# Substitutions in a minibinder for ribosomal protein uL24

The target is uL24, a protein of the large ribosomal subunit, from a Chloroflexota bacterium. The sequence used may represent a single domain.

Target sequence: MSNKMKLNDNVWVIAGKDIGKKGQIISIDLNKNKALVSGVNIIKRHQAPRSQSDPGGIIEKEAFIHCSNLKVICPSCDSPTRVGFRLLNDGKRARYCKIQKCNEVID

The binder is a helical miniprotein of 77 residues.

Starting sequence: GGEEEEPMTEADREEFDREMRDAVDRLLDIKERNPEKAKEIINGFREAAELAGKAPDNKAIMRRHLRRMMRLVEEVQ

This is the structural model for those sequences.
């Protein structure tokens, strides 16, 4: 039930057509395990003309990418990492960087 | 060969995704065991991934850079 990714995480794309890109998570759909990542998976779509003064055109926006295609970038290491979970002394759960030398809380 | 570029198929994409995931897993294993060695290879590893991403529908280019990524992590053992 725990999710390794949260809003505003920096992530590295490791699969799909955007492989190798980096971006920040701007939206997460937990039920479908997909996210919008800034600057990643940009699609073009036609905005239909609405009036004579608004002829429409092609706009670009992010489309969802499956979270399995992403790896969290640890802000302390500034590199991709595996995410673990642990309870803090106050009982709240926190994500941490599983790199032994880093072992920093990501949240 | 190499006279014609075969189209990127869904099966090809899945194979490259598996190879990329394997290379990343190996990099992360190195970072956990020997972070100094990981620092030595991370820039080349990241560069290769970025170059593959610039030609995502080109099988030859994608395969070339993914092989470089795998070679980098195999040099560490």
């Amino acid at each position: 039930m725990s999710n390794k990714m949260k809003l505003n995480d920096n992530v590295w794309v490791i699969a799909g057509k955007d492989i190798g890109k980096k971006g920040q998570i701007i939206s997460i759909d937990l039920n479908k395990n997909k996210a919008l990542v800034s600057g990643v998976n940009i699609i073009k779509r036609h905005q239909a003309p609405r009036s004579q003064s608004d002829p429409g055109g092609i706009i670009e926006k992010e489309a969802f990418i499956h979270c399995s295609n992403l790896k969290v970038i640890c802000p302390s290491c500034d590199s991709p990492t595996r995410v673990g979970f642990r309870l803090l002394n106050d009982g709240k759960r926190a994500r941490y960087c599983k790199i032994q030398k880093c072992n920093e809380v990501i949240d | 060969g190499g006279e014609e570029e075969e189209p990127m198929t869904e099966a090809d994409r899945e194979e490259f995704d598996r190879e990329m995931r394997d290379a990343v897993d190996r990099l992360l294993d190195i970072k956990e065991r020997n972070p100094e060695k990981a620092k030595e290879i991370i820039n080349g590893f990241r560069e290769a991934a970025e170059l593959a991403g610039k030609a995502p529908d080109n099988k030859a280019i994608m395969r070339r850079h993914l092989r470089r990524m795998m070679r980098l992590v195999e040099e560490v053992q």

The site is built mostly from loops and strands. On one side, the target's Trp12, Ile14 and Ile19 form a hydrophobic patch. On the other, Ser79, Pro80 and Ile99 lie among the basic residues Lys71, Arg82, Lys98 and Lys101. The binder's first helix runs across both regions, with its second helix alongside.

All structures and binding outcomes here are computed predictions, and none has been measured. Each round makes substitutions in the binder and compares the result with the running best, initially the starting design.

## Round 1: Asp25→Trp

Asp25→Trp is predicted to be severely damaging. Asp25, in the first helix, forms a salt bridge with the target's Arg82, whereas the variant cannot be placed on the target with confidence. Losing the negative charge and adding a bulky ring could both contribute.

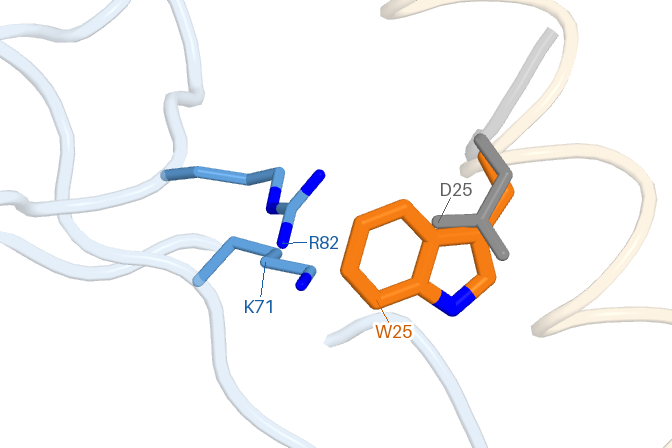
Asp25→Trp beside the target's Lys71 and Arg82, with the old side chain in gray, the new one in orange and target residues in blue. Dashes in these pictures mark polar contacts in a single prediction; a bond that most other predictions lack is treated as absent in the text.

## Round 2: Val24→Ala

With Val24→Ala, the modelled interaction gets weaker. This first-helix valine rests against the target's Ile14 and Lys71, and the alanine variant has no reliable bound position. A lone methyl group probably leaves too much of that space unfilled. The starting design remains the running best.

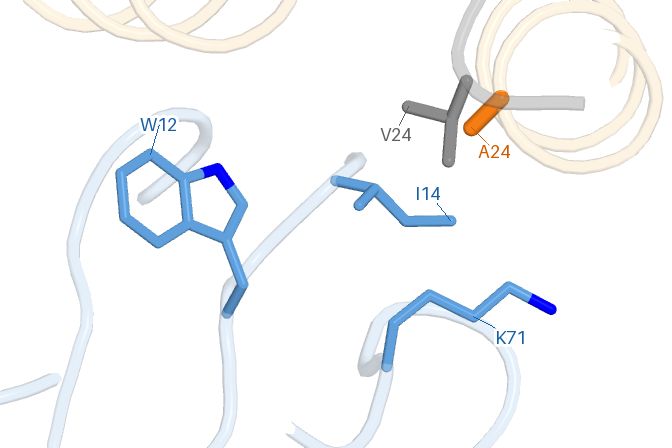
Val24→Ala with the target's Trp12, Ile14 and Lys71.

## Round 3: Lys31→Met

Lys31→Met is predicted to be advantageous and enters the running best. The lysine, late in the first helix, hydrogen-bonds to the target's Ser79 and the backbone of Pro80 while touching Ile99. Methionine gives up those bonds and lies against Ser79 and Ile99. The binder's Leu28 and Glu32 also gain contacts with the target's Lys71 and Lys98, respectively.

A likely explanation is that methionine keeps the long, flexible shape without bringing a positive charge into an already basic region.

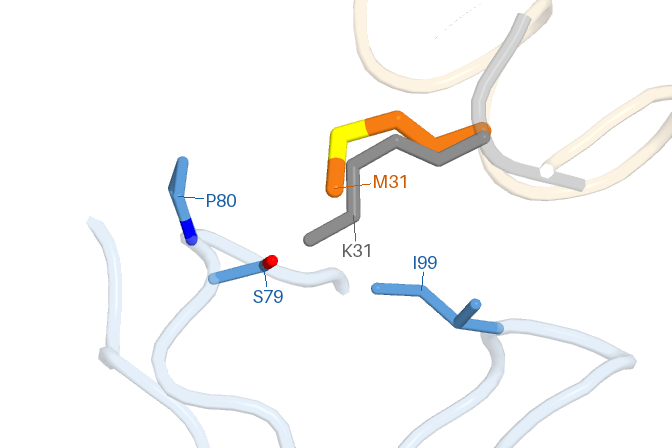
Lys31→Met with the target's Ser79, Pro80 and Ile99.

## Round 4: Met20→Phe, Asp25→Glu and Gly53→Asn

Together, Met20→Phe, Asp25→Glu and Gly53→Asn weaken the modelled interaction and are dropped. Met20, in the first helix, covers the target's Trp12, Ile14 and Ile19, while phenylalanine here reaches only the isoleucines. Glu25 keeps the bonds to target Arg82 and adds a salt bridge to Lys71. In the second helix, Gly53 grazes the target's Lys17 and Ile19, whereas asparagine meets Asp18. The added salt bridge does not ensure a gain, and no single substitution can be blamed.

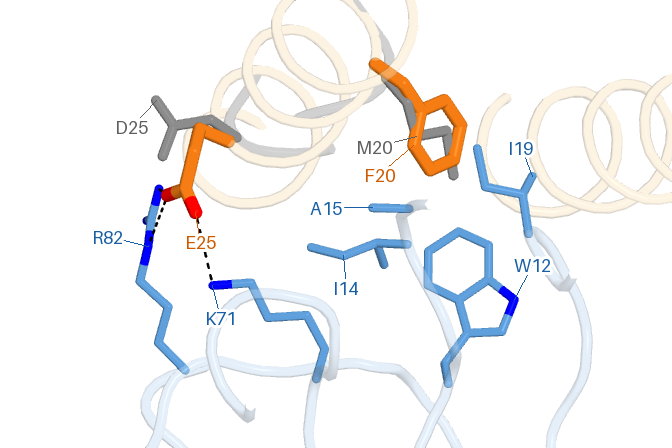
Met20→Phe and Asp25→Glu with the target's Trp12, Ile14, Ala15, Ile19, Lys71 and Arg82.

## Round 5: Arg21→Thr, Glu32→Gln and Glu36→Pro

The modelled interaction becomes much weaker with Arg21→Thr, Glu32→Gln and Glu36→Pro. In the running best, Arg21 hydrogen-bonds to the target's Asn69, and Glu32 and Glu36 pair with its Arg82 and Lys101, respectively. The variant shortens the arginine, removes both acidic charges and puts proline near the start of the second helix. No trustworthy complex emerges, so the individual effects are unknown.

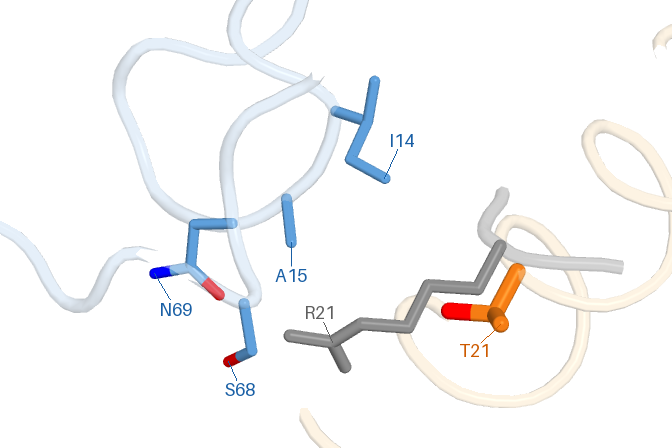
Arg21→Thr, with the variant laid onto the earlier design's pose, near the target's Ile14, Ala15, Ser68 and Asn69.

## Round 6: Lys39→Asp

Lys39→Asp is predicted to be tolerated, leaving the running best unchanged. This second-helix lysine sits near the like charge of the target's Lys101. Aspartate removes that repulsion but finds no lasting partner, perhaps because it is short. Elsewhere, the binder's Met20 loses the hydrophobic patch, while its Arg21, Asp25 and Ile42 gain contacts with the target's Ser68, Lys71 and Ser79. These shifts may offset one another.

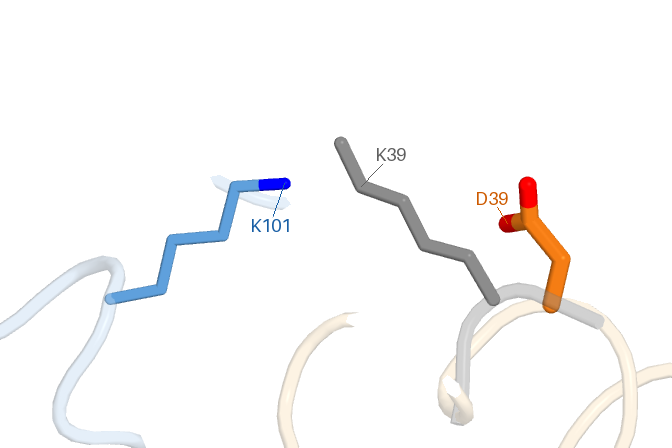
Lys39→Asp near the target's Lys101.

## Round 7: Leu28→Pro, Glu36→Arg and Glu50→Asp

Combining Leu28→Pro, Glu36→Arg and Glu50→Asp is predicted to be highly damaging. Leu28 nestles among the target's Lys71, Pro80, Thr81 and Arg82, Glu36 pairs with its Lys101, and Glu50 only brushes its Gly20. The variant's placement is uncertain. Proline could distort the first helix, and arginine could turn an attraction into a repulsion, but this round does not separate the causes.

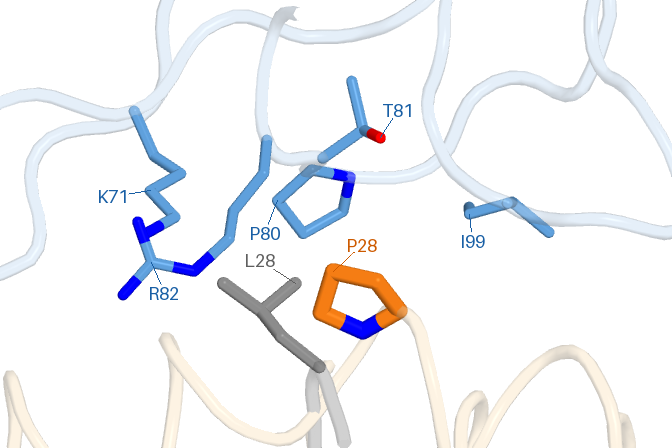
Leu28→Pro with the target's Lys71, Pro80, Thr81, Arg82 and Ile99.

## Round 8: Glu32→Pro

Glu32→Pro makes the modelled interaction weaker and is not kept. At the end of the first helix, glutamate forms a salt bridge with the target's Arg82 and leans on Lys98. Proline merely skims Lys98 and Gln100. The binder's Met20 and Val24 also lose target Trp12, and Met31 loses Ser79, although contacts appear with the target's Ser68 and Lys71. The missing charge is a plausible cause, possibly compounded by backbone strain.

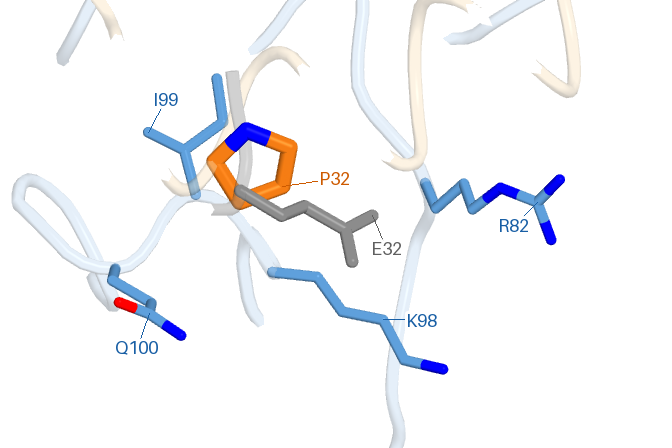
Glu32→Pro with the target's Arg82, Lys98, Ile99 and Gln100.

## Round 9: Arg13→Leu

Arg13→Leu is predicted to be damaging, so arginine stays. From early in the first helix, it reaches the target's Gly16, whereas leucine makes no persistent contact. The binder's Met20 and Val24 lose Trp12 on the target as well. A long polar side chain may help hold this end of the helix against the exposed loop.

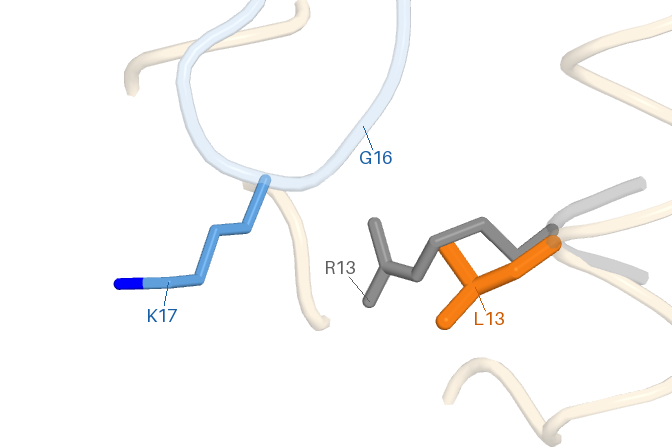
Arg13→Leu near the target's Gly16 and Lys17.

## Round 10: Arg46→Met

With Arg46→Met, the modelled interaction gets stronger, giving a new running best. This second-helix arginine touches the target's Trp12 but brings its positive charge close to Lys22. Methionine keeps Trp12 and also reaches target Pro80, which the binder's Leu28 no longer touches. The gain probably comes from relieving repulsion while retaining a long chain that can pack against both rings.

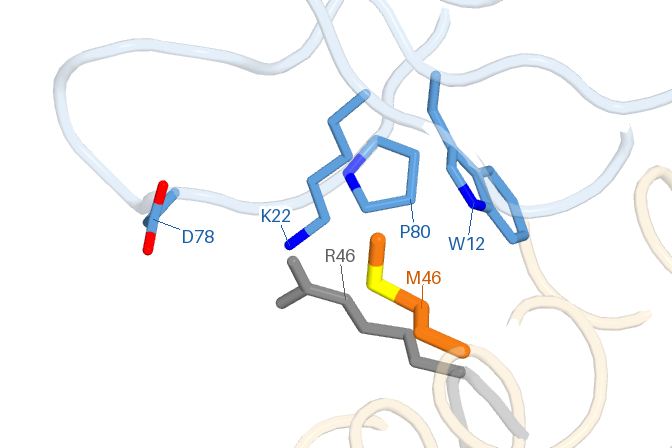
Arg46→Met with the target's Trp12, Lys22, Asp78 and Pro80.

## Round 11: Asp25→Gln, Met46→Val and Pro56→Glu

Asp25→Gln, Met46→Val and Pro56→Glu together weaken the modelled interaction sharply, and the set is discarded. Gln25 still hydrogen-bonds to the target's Arg82 but cannot form a salt bridge. The shorter Val46 keeps target Trp12 and loses Pro80, which the binder's Met31 now touches. In the loop after the second helix, Glu56 lacks proline's contact with target Lys17. Any of these losses could contribute.

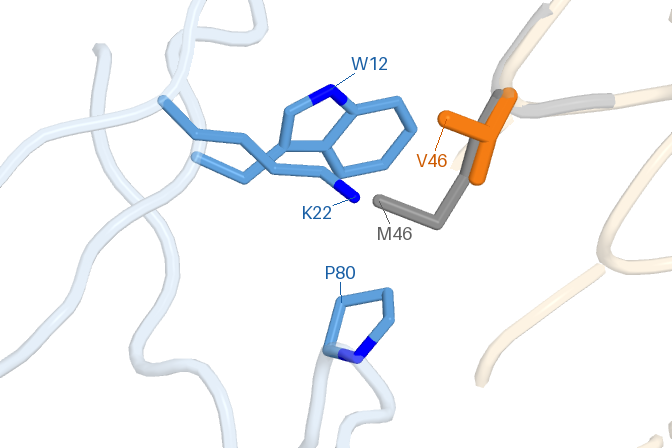
Met46→Val with the target's Trp12, Lys22 and Pro80.

## Round 12: Pro56→Ser

Pro56→Ser leaves the modelled interaction about the same and is not adopted here. Proline lies against the target's Lys17, while serine has no regular partner. That loop contact therefore appears dispensable.

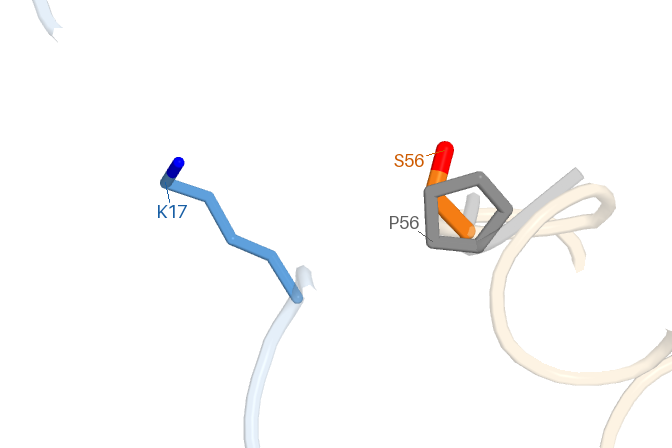
Pro56→Ser near the target's Lys17.

## Round 13: Glu32→Tyr

The modelled interaction weakens with Glu32→Tyr, so glutamate is retained. Tyrosine trades the contacts with the target's Arg82 and Lys98 for one with Gln100. The binder's Met20 loses target Ile14 and Val24 loses Trp12, despite new contacts with the target's Ser68 and Lys71. Proline and tyrosine differ greatly in shape but both remove the salt bridge, which suggests that charge matters here.

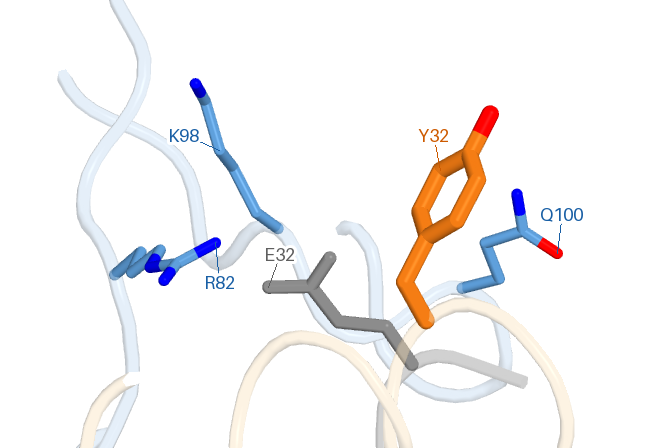
Glu32→Tyr with the target's Arg82, Lys98 and Gln100.

## Round 14: Phe16→Asp, Asp17→Tyr and Met20→Ile

The first-helix set Phe16→Asp, Asp17→Tyr and Met20→Ile is predicted to be severely damaging. Neither residue at position 16 consistently touches the target. Tyr17 preserves aspartate's contact with target Ala15 and its hydrogen bond to the Gly16 backbone. Ile20, however, keeps only Ile19 of the target's hydrophobic patch, losing Trp12 and Ile14. Reduced coverage of the patch may outweigh the contacts gained elsewhere, though the substitutions are not tested separately.

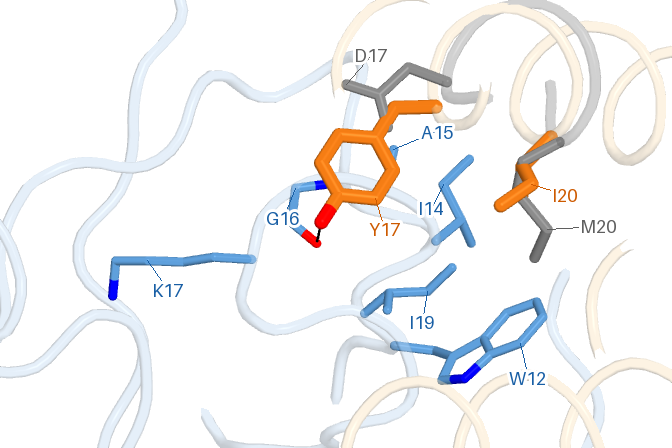
Asp17→Tyr and Met20→Ile with the target's Trp12, Ile14, Ala15, Gly16, Lys17 and Ile19.

## Round 15: Met20→Phe

On its own, Met20→Phe is predicted to be tolerated, and the running best keeps methionine. Like methionine, the ring spans the target's Trp12, Ile14 and Ile19, so either seems able to cover the patch. This hints that the other substitutions contributed to the loss in round 4, although that design still had Arg46.

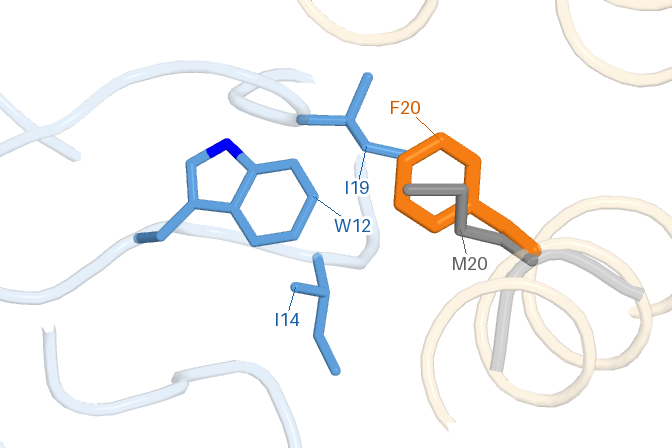
Met20→Phe with the target's Trp12, Ile14 and Ile19.

## Round 16: Lys39→Glu, Ile42→Leu and Pro56→Ser

The combination of Lys39→Glu, Ile42→Leu and Pro56→Ser is predicted to be advantageous and becomes the running best. Lys39 has no stable partner at this stage, whereas glutamate forms a salt bridge with the target's Lys101. Leu42, also in the second helix, rests on target Pro80 as isoleucine did. Ser56 again gives up target Lys17.

Since Pro56→Ser alone made little difference, the gain probably comes from the second helix. Glutamate may reach a partner that the shorter aspartate missed in round 6, but its effect cannot be separated from leucine's.

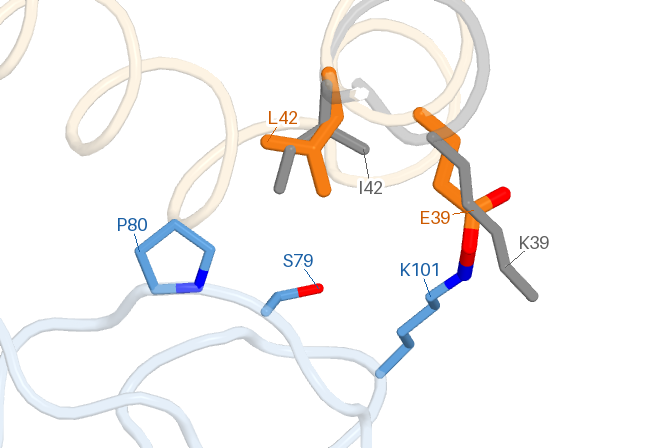
Ile42→Leu and Lys39→Glu with the target's Ser79, Pro80 and Lys101.

## Round 17: Glu4→Pro

Glu4→Pro makes no appreciable difference to the modelled interaction and is not carried forward. Neither residue engages the target from this position in the N-terminal loop.

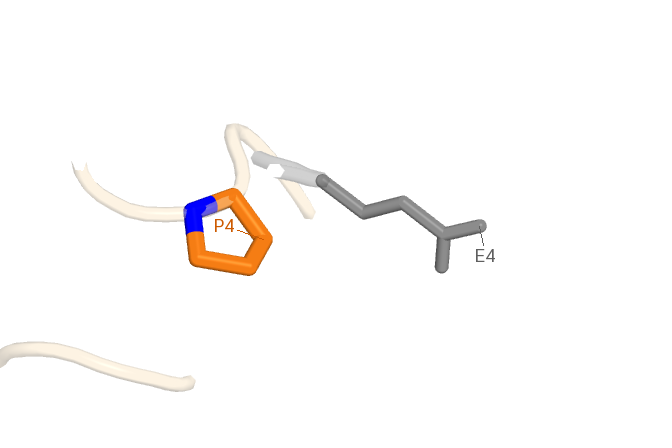
Glu4→Pro, with no target residue close enough to be drawn.

## The resulting design

The best design overall comes from round 16 and carries Lys31→Met, Lys39→Glu, Ile42→Leu, Arg46→Met and Pro56→Ser. Its modelled interaction is much stronger than that of the starting design, and its interface is predicted with confidence.

Final sequence: GGEEEEPMTEADREEFDREMRDAVDRLLDIMERNPEKAEEILNGFMEAAELAGKASDNKAIMRRHLRRMMRLVEEVQ

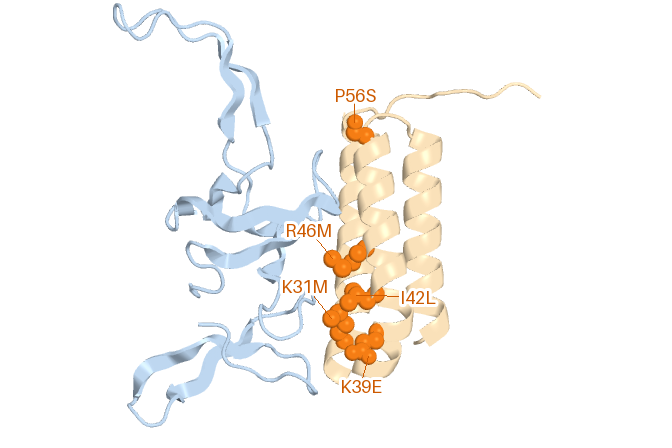
The whole final complex, with the target in pale blue, the binder in pale orange and the side chains that differ from the start as orange spheres.

## What this target wants from a binder

The predictions favor a hydrophobic center with acidic residues facing the target's basic edge. On the binder, methionine or phenylalanine at 20, together with Val24 and Phe45, covers the patch of Trp12, Ile14 and Ile19. The binder's Leu28 and Leu42 pack around target Pro80. At positions 31 and 46, uncharged methionine is favored over the original basic residues.

The binder's Asp25, Asp29 and Glu32 pair with the target's Arg82, with the clearest evidence for charge at 32. Glu39 reaches target Lys101, though its benefit is seen only in combination. Along the polar rim, the binder's Arg13 and Asp17 hydrogen-bond to the target's Gly16 backbone, and Arg21 holds its Ser68 and Asn69. The binder's loop positions 4 and 56 appear more forgiving.

The predictions argue against shrinking Val24, replacing Arg13 with leucine, or exchanging the acids at 25 and 32 for aromatic rings. They also discourage proline in the first helix and a positive charge facing the target's Lys22.